# Designing an antibody Fv against the helices of YlbF

The target is the cell fate regulator YlbF, a member of the YheA/YmcA/DUF963 family, from Acidaminobacter.

Target sequence: MNVYDAANTLAHAIKNSEEYKNYKHMETAIKTHEPVKKMIDDFHAKQFELQKKQLSGETPSEFEMKQLQKLAETASVDPLARDFLTAEMRFSLMMQDVSKILSDVMEVEKLQ

Starting design, an antibody Fv (VH, then VL): VH: EVQLVESGGGLVKPGGSLKLSCAASGFTFSNYYMSWVRQTPEKRLEWVAMIAYDGNKKYYPDSVKGRFTISRDNAKNTLYLQMSSLRSEDTAMYYCARIILFYSLDYWGQGTLVTVSA VL: DIQMTQSPASQSASLGESVTITCLASQTISFFLAWYQQKPGKSPQLLIYAVLLLADGVPSRFSGSGSGTKFSFKISSLQAEDFVSYYCQQSASDPLTFGGGTKLEIK

Predicted starting complex, target first:
Amino acid sequence: MNVYDAANTLAHAIKNSEEYKNYKHMETAIKTHEPVKKMIDDFHAKQFELQKKQLSGETPSEFEMKQLQKLAETASVDPLARDFLTAEMRFSLMMQDVSKILSDVMEVEKLQ
Amino acid sequence: EVQLVESGGGLVKPGGSLKLSCAASGFTFSNYYMSWVRQTPEKRLEWVAMIAYDGNKKYYPDSVKGRFTISRDNAKNTLYLQMSSLRSEDTAMYYCARIILFYSLDYWGQGTLVTVSA
Amino acid sequence: DIQMTQSPASQSASLGESVTITCLASQTISFFLAWYQQKPGKSPQLLIYAVLLLADGVPSRFSGSGSGTKFSFKISSLQAEDFVSYYCQQSASDPLTFGGGTKLEIK
């Protein structure tokens, strides 16, 4: 099997996964629900803010953690937001695992 | 106030059947996935079943698949677990639980005891 | 299936001390980790979800951390009511699975 055939086989396996199907279903389901999309965007923005702080060695404040907790509580009440965030996270986990398998090949500097 | 109240537990012989009920109140029942979780006499927690909003998707571990059926009646705000072909290892306290973000279980009922003994 | 190995199975501690309970997952579970408290004769109660988010009404002396396969649950400044049982749970993959539990006992 050549590299391109293997890549296409992987793409097919991803598209047939429960994680991909659930994520794509939820992506379509929220498409016309602007309040749900805003809820998700607000959660993502705060999550990204705190992740960026942690990468720089900073500790999020108690207030910032409370903000994230409140956004999570709000999303947990709405079935579309809840299902989208859950499906997105499971799909992201699967793709992160795939990326980890490929990471050694893509780290050219470490091949020395 | 979110409340979940289980009922229908009891003593049953191996191979027997029981149907558990869970009455829900204080929230919009039809907006939540629901679950059954059991706790064995050894205090181990085991997930037993999960059901989607309208009952169109049901999920089970292999240990109970084919013997247990989860169902719900959204008009009555009630969750059910039909158990058949019961075994001694099914002896446990059975809890009804509400599923939220990331499949966490935020509210649990008080439980109903099922004892399977000759 | 994802196995959750929780340790220790029991732990003795004094009031005001801090304790840490650990769960190891047999594979990566990302943010799909929750912690539950169970008082004797009562049902479990959600304390922490998504590794580190406190459930509503949970005191700040409870905290969670971890990533990948290794997760920690910490109680700072132990109170009398904290000497009960604790369980972790993964939800990254079906079936949902729980750790074996940790009973916290007063020394």
């Amino acid at each position: 099997m050549n590299v391109y055939d293997a890549a296409n086989t992987l793409a097919h396996a991803i598209k047939n996964s429960e994680e991909y199907k659930n994520y794509k279903h939820m992506e379509t389901a929220i498409k016309t629900h602007e309040p749900v999309k805003k809820m998700i965007d607000d959660f993502h923005a705060k999550q990204f803010e705190l992740q960026k702080k942690q990468l720089s060695g900073e500790t999020p404040s108690e207030f910032e953690m409370k903000q994230l907790q409140k956004l999570a509580e709000t999303a947990s009440v709405d079935p579309l937001a809840r299902d989208f965030l859950t499906a997105e996270m499971r799909f992201s986990l699967m793709m992160q695992d795939v990326s980890k398998i490929l990471s050694d090949v893509m780290e050219v500097e470490k091949l020395q | 106030e979110v409340q979940l109240v289980e009922s229908g537990g009891g003593l049953v012989k191996p191979g027997g059947s029981l149907k558990l009920s869970c009455a829900a109140s204080g929230f919009t029942f039809s907006n939540y996935y629901m679950s059954w979780v059991r706790q064995t006499p050894e205090k181990r927690l085991e997930w037993v079943a999960m059901i989607a909003y309208d009952g169109n998707k049901k999920y089970y571990p292999d240990s109970v698949k084919g013997r247990f059926t989860i169902s719900r009646d959204n008009a009555k705000n009630t969750l059910y677990l039909q158990m058949s072909s019961l075994r001694s290892e099914d002896t446990a306290m059975y809890y009804c639980a509400r599923i939220i973000l990331f499949y966490s279980l935020d509210y649990w009922g008080q439980g109903t005891l099922v004892t399977v003994s000759a | 299936d994802i196995q959750m190995t929780q340790s220790p199975a029991s732990q003795s501690a004094s009031l005001g001390e801090s304790v840490t309970i650990t769960c190891l997952a047999s594979q990566t579970i990302s943010f799909f980790l929750a912690w539950y408290q169970q008082k004797p004769g009562k049902s479990p109660q959600l304390l922490i979800y998504a590794v580190l988010l406190l459930a509503d009404g949970v005191p700040s002396r409870f905290s969670g951390s971890g990533s990948g396969t290794k997760f920690s649950f910490k109680i700072s400044s132990l109170q009398a009511e904290d000497f009960v049982s604790y369980y972790c749970q993964q939800s990254a993959s079906d079936p949902l699975t729980f750790g074996g539990g940790t009973k916290l006992e007063i020394k």

Every structure and every outcome described here is a computational prediction; none of it has been measured in an assay. Binder residues carry the prefix H: or L: for heavy or light chain, and are numbered sequentially along each chain as shown.

## The CDR3 loops and the edge of CDR-L1

Round 1 makes three changes to the starting design, which is the first incumbent: H:L101T in CDR-H3, and L:S91D and L:A92E in CDR-L3. The combination is likely a setback, and the predicted drop is large. In the incumbent, H:Leu101 lies against the target's Ala72, Arg82 and Leu85, while the backbones of L:Ser91 and L:Ala92 hydrogen-bond to the target's Arg90. The model finds no reliable placement for the new residues. Threonine is smaller and more polar than leucine, which may cost contact with the target's nonpolar side chains, but the three changes cannot be separated. The incumbent stays.

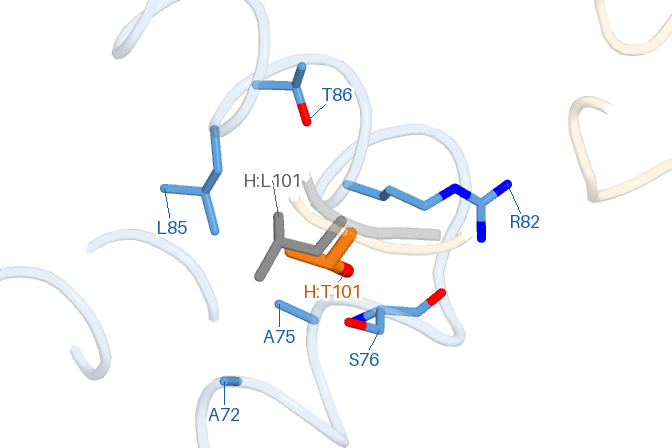
Close-up of H:L101T laid onto the earlier design's pose, with the old side chain gray, the new one orange and target residues including Ala72, Arg82 and Leu85 blue. Dashes in these pictures mark polar contacts in a single prediction; the description keeps to bonds found in a majority of the models.

Round 2 makes one change, L:S30Y in CDR-L1. It would seem that L:S30Y leaves predicted affinity for the target much lower. L:Ser30 is a small residue resting against the target's Leu93, and no trustworthy position emerges for the tyrosine. A likely reason is size, since tyrosine is far bulkier than serine. The incumbent stays.

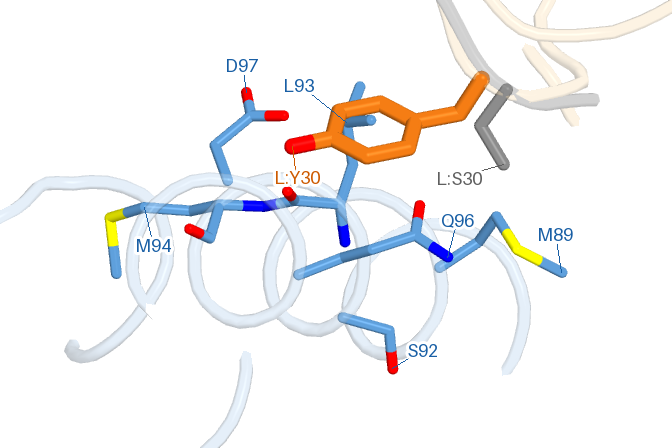
Close-up of L:S30Y laid onto the earlier design's pose, with target residues including Met89, Leu93 and Asp97.

Round 3 combines H:Y103L in CDR-H3, L:Y49M in the light-chain framework and L:S93Y in CDR-L3. As far as binding the target goes, the trio is predicted to be strongly detrimental. Before the change, H:Tyr103 covers the target's Thr86 and Arg90, L:Tyr49 sits against Ala72, and L:Ser93 only grazes Arg90. None of the replacements is placed with confidence. Two aromatic rings are lost and one is added, so the loss may involve aromatic contact, but no single change can be blamed. The incumbent stays.

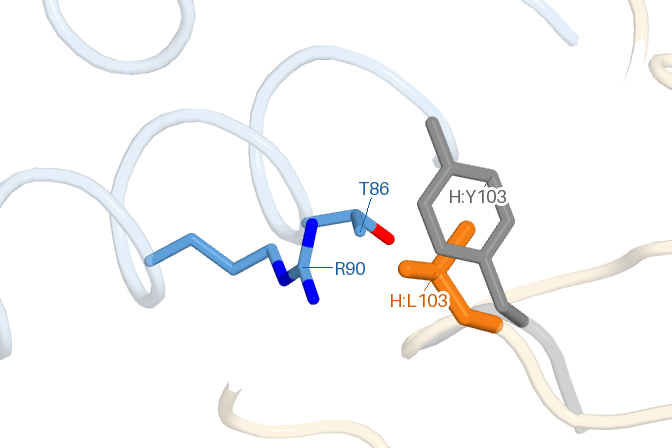
Close-up of H:Y103L, with the target's Thr86 and Arg90.

## Heavy-chain position 32 and its surroundings

Round 4 changes one CDR-H1 residue, H:Y32E. The change is likely a setback, again a large one by prediction. H:Tyr32 lies against the target's Arg82. Glutamate's negative charge might be expected to suit an arginine, yet the model gives it no dependable pose. Perhaps the lost aromatic ring matters more than the gained charge. The incumbent stays.

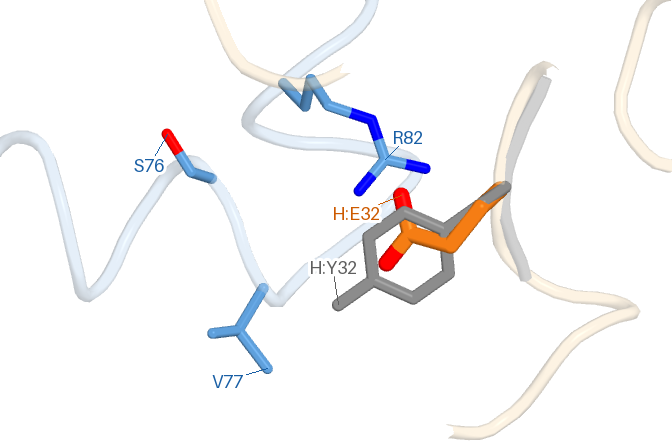
Close-up of H:Y32E laid onto the earlier design's pose, with the target's Ser76, Val77 and Arg82.

Round 5 returns to the same residue with H:Y32L. It would seem that H:Y32L leaves predicted affinity for the target much lower. The starting contact is the same one, tyrosine against the target's Arg82, and the leucine's position is not resolved with confidence. Leucine is hydrophobic but has no ring, so greasiness alone may not be enough here. The incumbent stays.

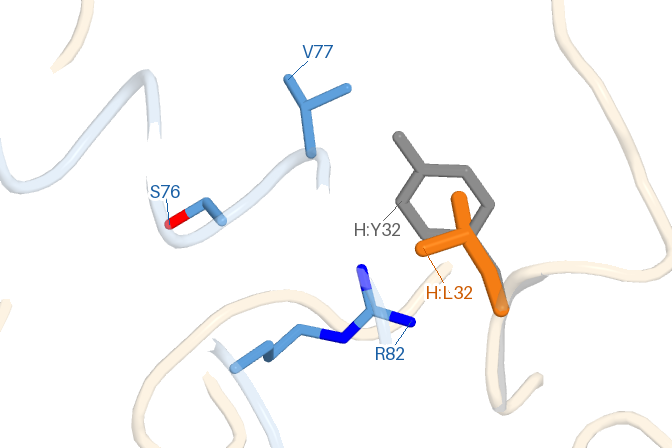
Close-up of H:Y32L laid onto the earlier design's pose, with the target's Ser76, Val77 and Arg82.

Round 6 tests H:Y103K in CDR-H3. As far as binding the target goes, H:Y103K is predicted to be strongly detrimental. H:Tyr103 spans the target's Thr86 and Arg90, and the model cannot place the lysine reliably. The change removes an aromatic ring and brings a positive charge towards an arginine, which is also positive, so repulsion is a plausible cause. The incumbent stays.

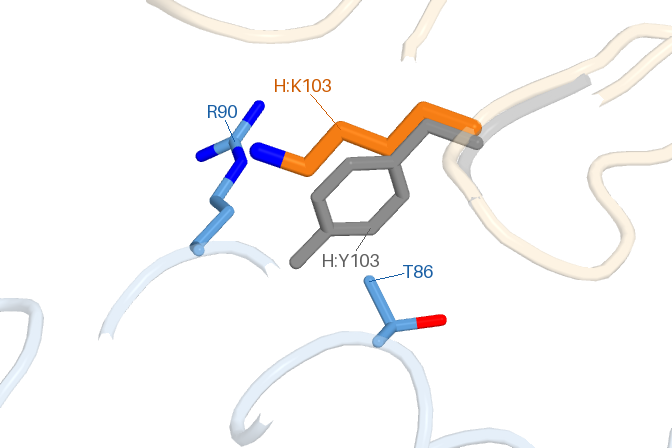
Close-up of H:Y103K laid onto the earlier design's pose, with the target's Thr86 and Arg90.

Round 7 tests L:L96W in CDR-L3. The change is likely a setback, with a large predicted loss. L:Leu96 makes only marginal contact with the target's Arg90, so little direct contact is at stake, and the tryptophan has no secure pose. The contacts do not explain the size of the drop; tryptophan's bulk, much greater than leucine's, may disturb its surroundings. The incumbent stays.

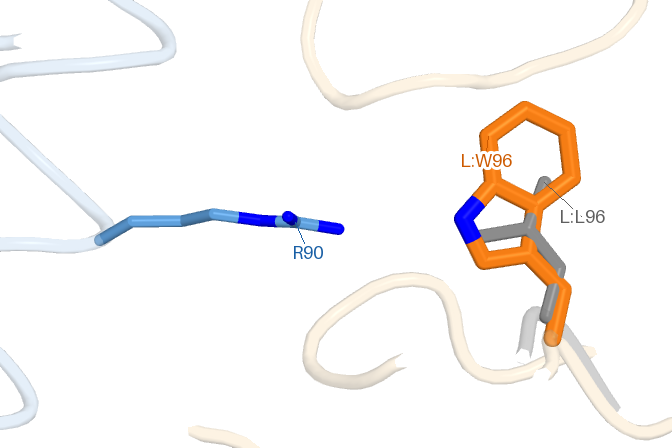
Close-up of L:L96W laid onto the earlier design's pose, with the target's Arg90.

Round 8 comes back to CDR-H1 with H:Y32F. It would seem that H:Y32F leaves predicted affinity for the target higher. The residue keeps its contact with the target's Arg82 and now also meets Val77. Elsewhere, H:Ile100 gains contact with Ser76 and L:Leu54 with Gln69. Phenylalanine is tyrosine without the hydroxyl, so it keeps the ring while being less polar, which may suit a neighbor like valine. This design becomes the incumbent.

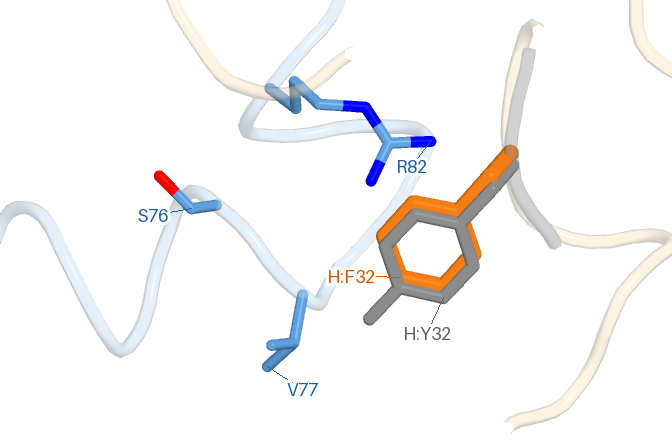
Close-up of H:Y32F, with the target's Ser76, Val77 and Arg82.

## CDR-H3 and the light-chain face

Round 9 combines H:F102S in CDR-H3, L:Y49F in the framework and L:S93Q in CDR-L3. As far as binding the target goes, the set is predicted to be strongly detrimental. H:Phe102 touches the target's Leu85, Thr86 and Met89, and its backbone hydrogen-bonds to Thr86; L:Tyr49 rests on Ala72, and L:Ser93 skims Arg90. The new residues have no well-defined poses. Swapping a large aromatic residue for small, polar serine is a plausible source of loss, though the other two changes may contribute. The incumbent stays.

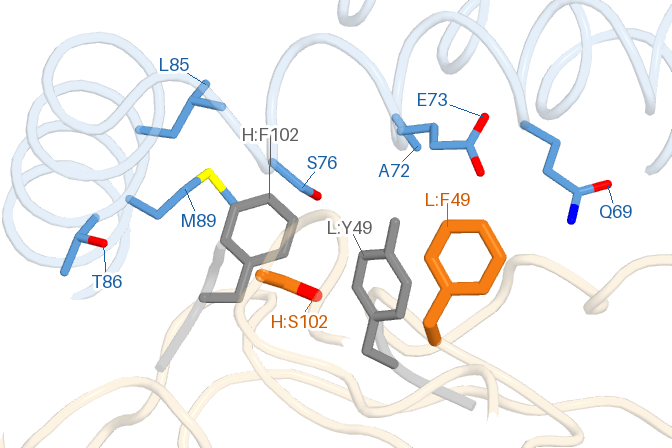
Close-up of H:F102S and L:Y49F, with target residues including Ala72, Leu85, Thr86 and Met89.

Round 10 makes three heavy-chain changes: H:Y33G in CDR-H1, and H:L101F and H:Y103G in CDR-H3. Together they are likely a setback, with a large predicted loss. H:Tyr33 has only a light touch on the target's Asp83, H:Leu101 meets Ala72, Ser76, Arg82 and Leu85, and H:Tyr103 covers Thr86 and Arg90. The variant's contacts cannot be read with confidence. Two of the changes strip away whole side chains, which may explain the loss, but the round does not say which matters. The incumbent stays.

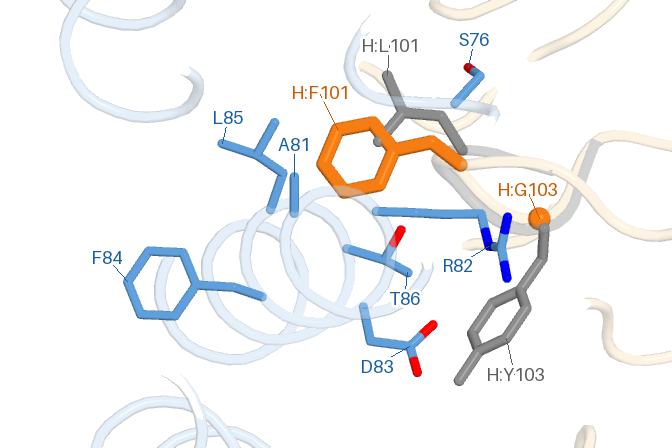
Close-up of H:L101F and H:Y103G laid onto the earlier design's pose, with target residues including Ser76, Arg82, Leu85 and Thr86.

Round 11 makes three light-chain changes: L:Y49N in the framework, and L:S93W and L:D94Y in CDR-L3. It would seem that the combination leaves predicted affinity for the target much lower. In the incumbent, L:Tyr49 sits against the target's Ala72, L:Ser93 barely reaches Arg90, and L:Asp94 forms a salt bridge with that same arginine. No replacement settles into a credible pose. Tyrosine lacks aspartate's negative charge, so losing the salt bridge may contribute, but the changes remain entangled. The incumbent stays.

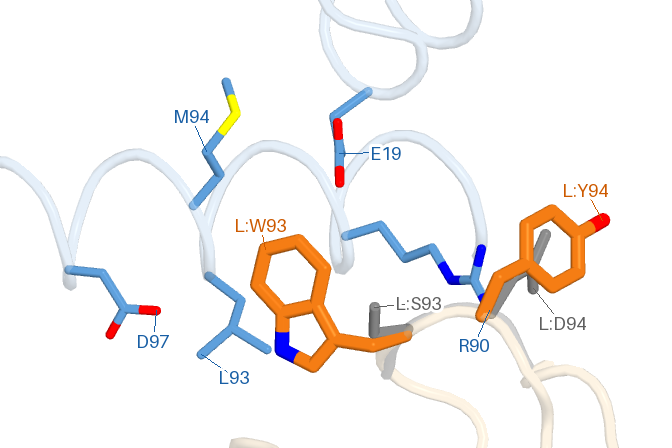
Close-up of L:D94Y and L:S93W laid onto the earlier design's pose, with target residues including Glu19, Arg90 and Leu93.

Round 12 takes H:Y103G in CDR-H3 alone. As far as binding the target goes, H:Y103G is predicted to be strongly detrimental. The tyrosine's contacts with the target's Thr86 and Arg90 are what is at stake, and the glycine variant has no confident placement. Glycine has no side chain to replace them, which probably accounts for the loss. The incumbent stays.

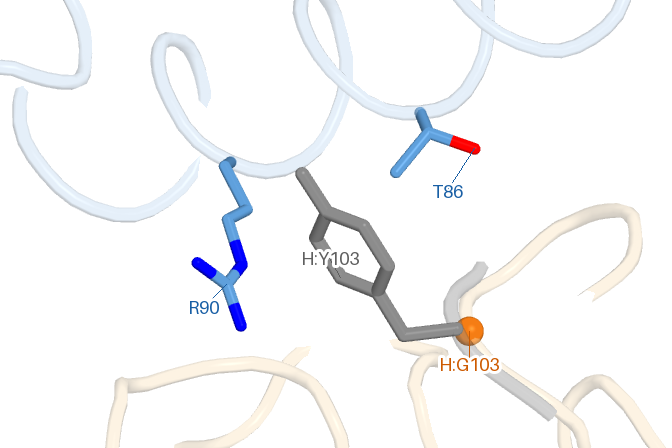
Close-up of H:Y103G laid onto the earlier design's pose, with the target's Thr86 and Arg90.

## CDR-L1 and the first two heavy-chain loops

Round 13 tests L:F31M in CDR-L1. The change is likely an improvement. Both the old phenylalanine and the new methionine rest against the target's Met89, so the listed contacts do not explain the gain. All that can be said is that methionine keeps the position hydrophobic without an aromatic ring. This design becomes the incumbent.

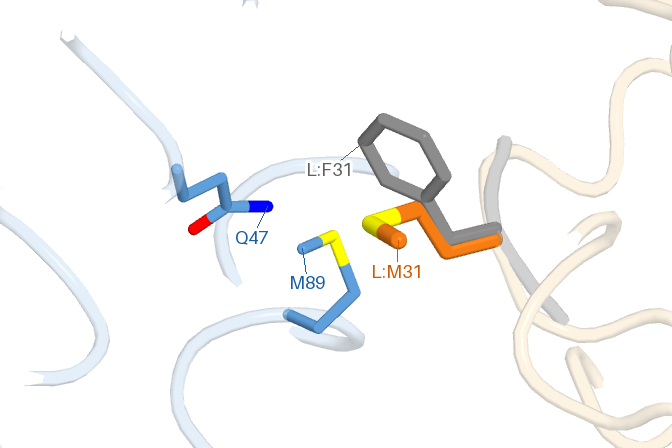
Close-up of L:F31M, with the target's Gln47 and Met89.

Round 14 combines H:N31Y in CDR-H1, H:Y53K in CDR-H2 and L:L52M in CDR-L2. It would seem that the trio leaves predicted affinity for the target higher. H:Tyr31 keeps asparagine's contact with the target's Pro79 and its backbone hydrogen bond to Arg82, and L:Met52 still lies on Met65 as leucine did. H:Tyr53 touched Pro79 and Asp83 and hydrogen-bonded to Arg82 and Asp83; H:Lys53 keeps Pro79 and forms a salt bridge with Asp83, but puts its positive charge near Arg82. Nearby, H:Leu101 and H:Phe102 gain contact with Phe43, while H:Leu101 loses Ser76. The new salt bridge may help, but credit cannot be divided among the three. This design becomes the incumbent.

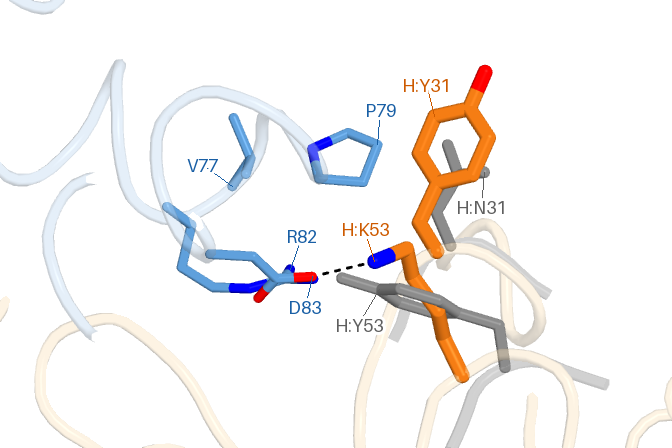
Close-up of H:Y53K and H:N31Y, with the target's Val77, Pro79, Arg82 and Asp83.

## CDR-L3, CDR-H1 and CDR-H3 revisited

Round 15 tests L:S93T in CDR-L3. As far as binding the target goes, L:S93T is predicted to be neutral. Serine and threonine alike make only slight contact with the target's Arg90. The two are similar in size and both carry a hydroxyl, so little change is unsurprising. The incumbent stays.

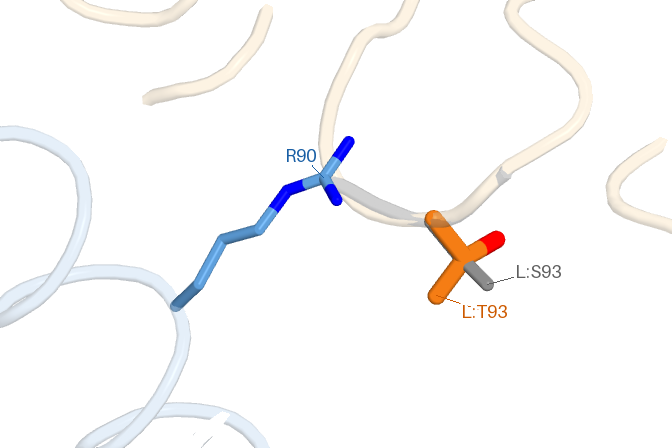
Close-up of L:S93T, with the target's Arg90.

Round 16 tests H:F32V in CDR-H1. The change is likely a setback, and a large one by prediction. H:Phe32 rests on the target's Val77; the valine has only a faint contact with Arg82. Other contacts go too: H:Lys53 with Pro79, H:Ile100 with Ser76, and H:Leu101 with Phe43. Valine is smaller and has no ring, so it probably fills the space less well. The incumbent stays.

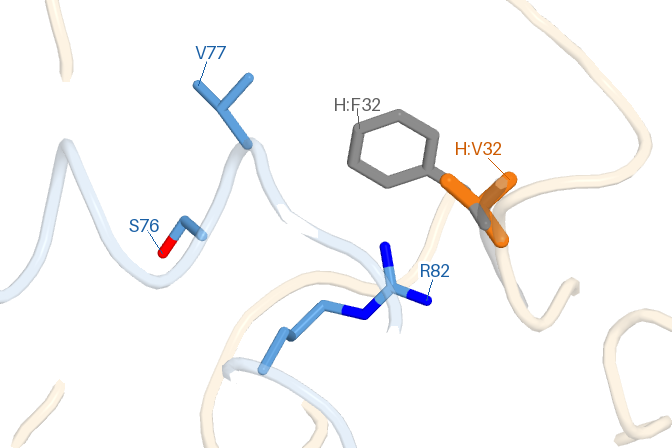
Close-up of H:F32V, with the target's Ser76, Val77 and Arg82.

Round 17 tests H:L101E in CDR-H3. It would seem that H:L101E leaves predicted affinity for the target much lower. H:Leu101 touches the target's Phe43, Ala72, Arg82 and Leu85, and the glutamate's pose is too uncertain to interpret. Despite the nearby arginine, a charged side chain is probably a poor match for surroundings that are mostly nonpolar. The incumbent stays.

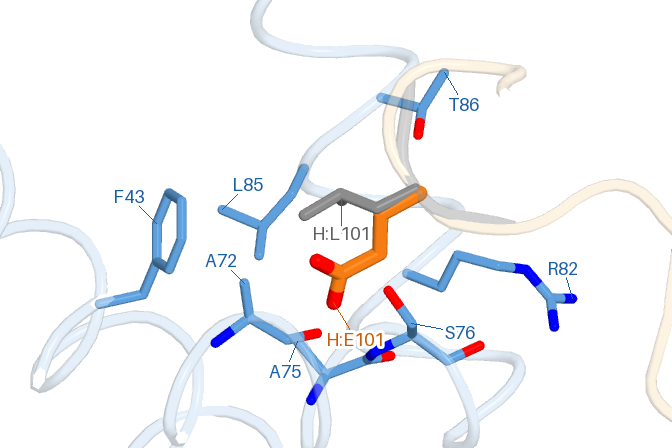
Close-up of H:L101E laid onto the earlier design's pose, with target residues including Phe43, Ala72, Arg82 and Leu85.

Round 18 tests L:L96F in CDR-L3. As far as binding the target goes, L:L96F is predicted to be neutral. Leucine and phenylalanine both sit at the fringe of the target's Arg90. Phenylalanine is smaller than the tryptophan of round 7, which may be why it is tolerated. The incumbent stays.

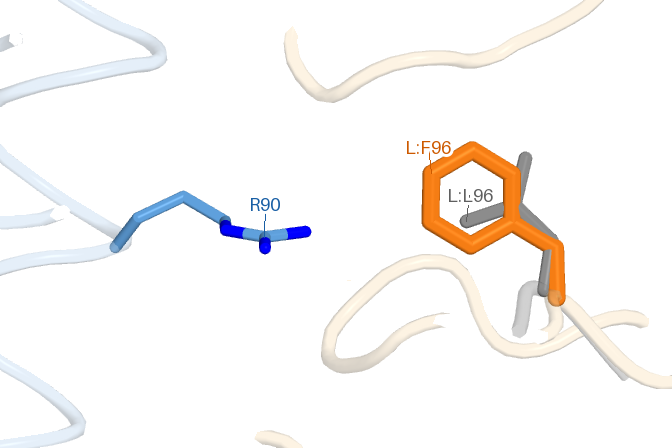
Close-up of L:L96F, with the target's Arg90.

## The complete interface

The overall best is the design from round 14, carrying H:N31Y, H:Y32F, H:Y53K, L:F31M and L:L52M. It is predicted to bind far better than the starting design.

Final design: VH: EVQLVESGGGLVKPGGSLKLSCAASGFTFSYFYMSWVRQTPEKRLEWVAMIAKDGNKKYYPDSVKGRFTISRDNAKNTLYLQMSSLRSEDTAMYYCARIILFYSLDYWGQGTLVTVSA VL: DIQMTQSPASQSASLGESVTITCLASQTISMFLAWYQQKPGKSPQLLIYAVMLLADGVPSRFSGSGSGTKFSFKISSLQAEDFVSYYCQQSASDPLTFGGGTKLEIK

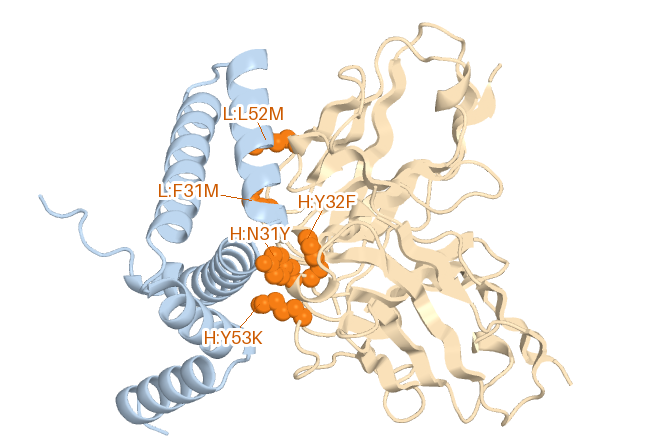
The whole final complex, with the target pale blue, the binder pale orange and the side chains that differ from the start shown as orange spheres.

## What this target wants from a binder

The predictions favor a heavy chain that presents nonpolar and aromatic side chains to the target's helices. Position H:32 gives the clearest lesson: phenylalanine is preferred to tyrosine, while leucine, valine and glutamate all fare far worse, so the site appears to want an aromatic ring. H:103 should stay tyrosine, facing Thr86 and Arg90; lysine and glycine each fail alone. H:101 is best left as leucine among Phe43, Ala72 and Leu85. Glutamate fails there alone, whereas threonine and phenylalanine were tried only in company. H:Phe102 also looks worth keeping, on weaker evidence.

Charge should be matched to its partner. In the final model, H:Lys53 pairs with Asp83, unchanged H:Lys57 pairs with Glu18, and L:Asp94 pairs with Arg90. None of these was isolated by a single change. L:Asp56 lies near the target's Glu73, a like-charge contact that remains untested.

On the light chain, the predictions favor methionine at L:31 and a small residue at L:30, where tyrosine is costly. L:93 accepts threonine and L:96 accepts phenylalanine, but tryptophan at L:96 is best avoided. L:Tyr49, L:Ser91 and L:Ala92 were changed only within losing combinations, so keeping them is the cautious choice rather than a proven need.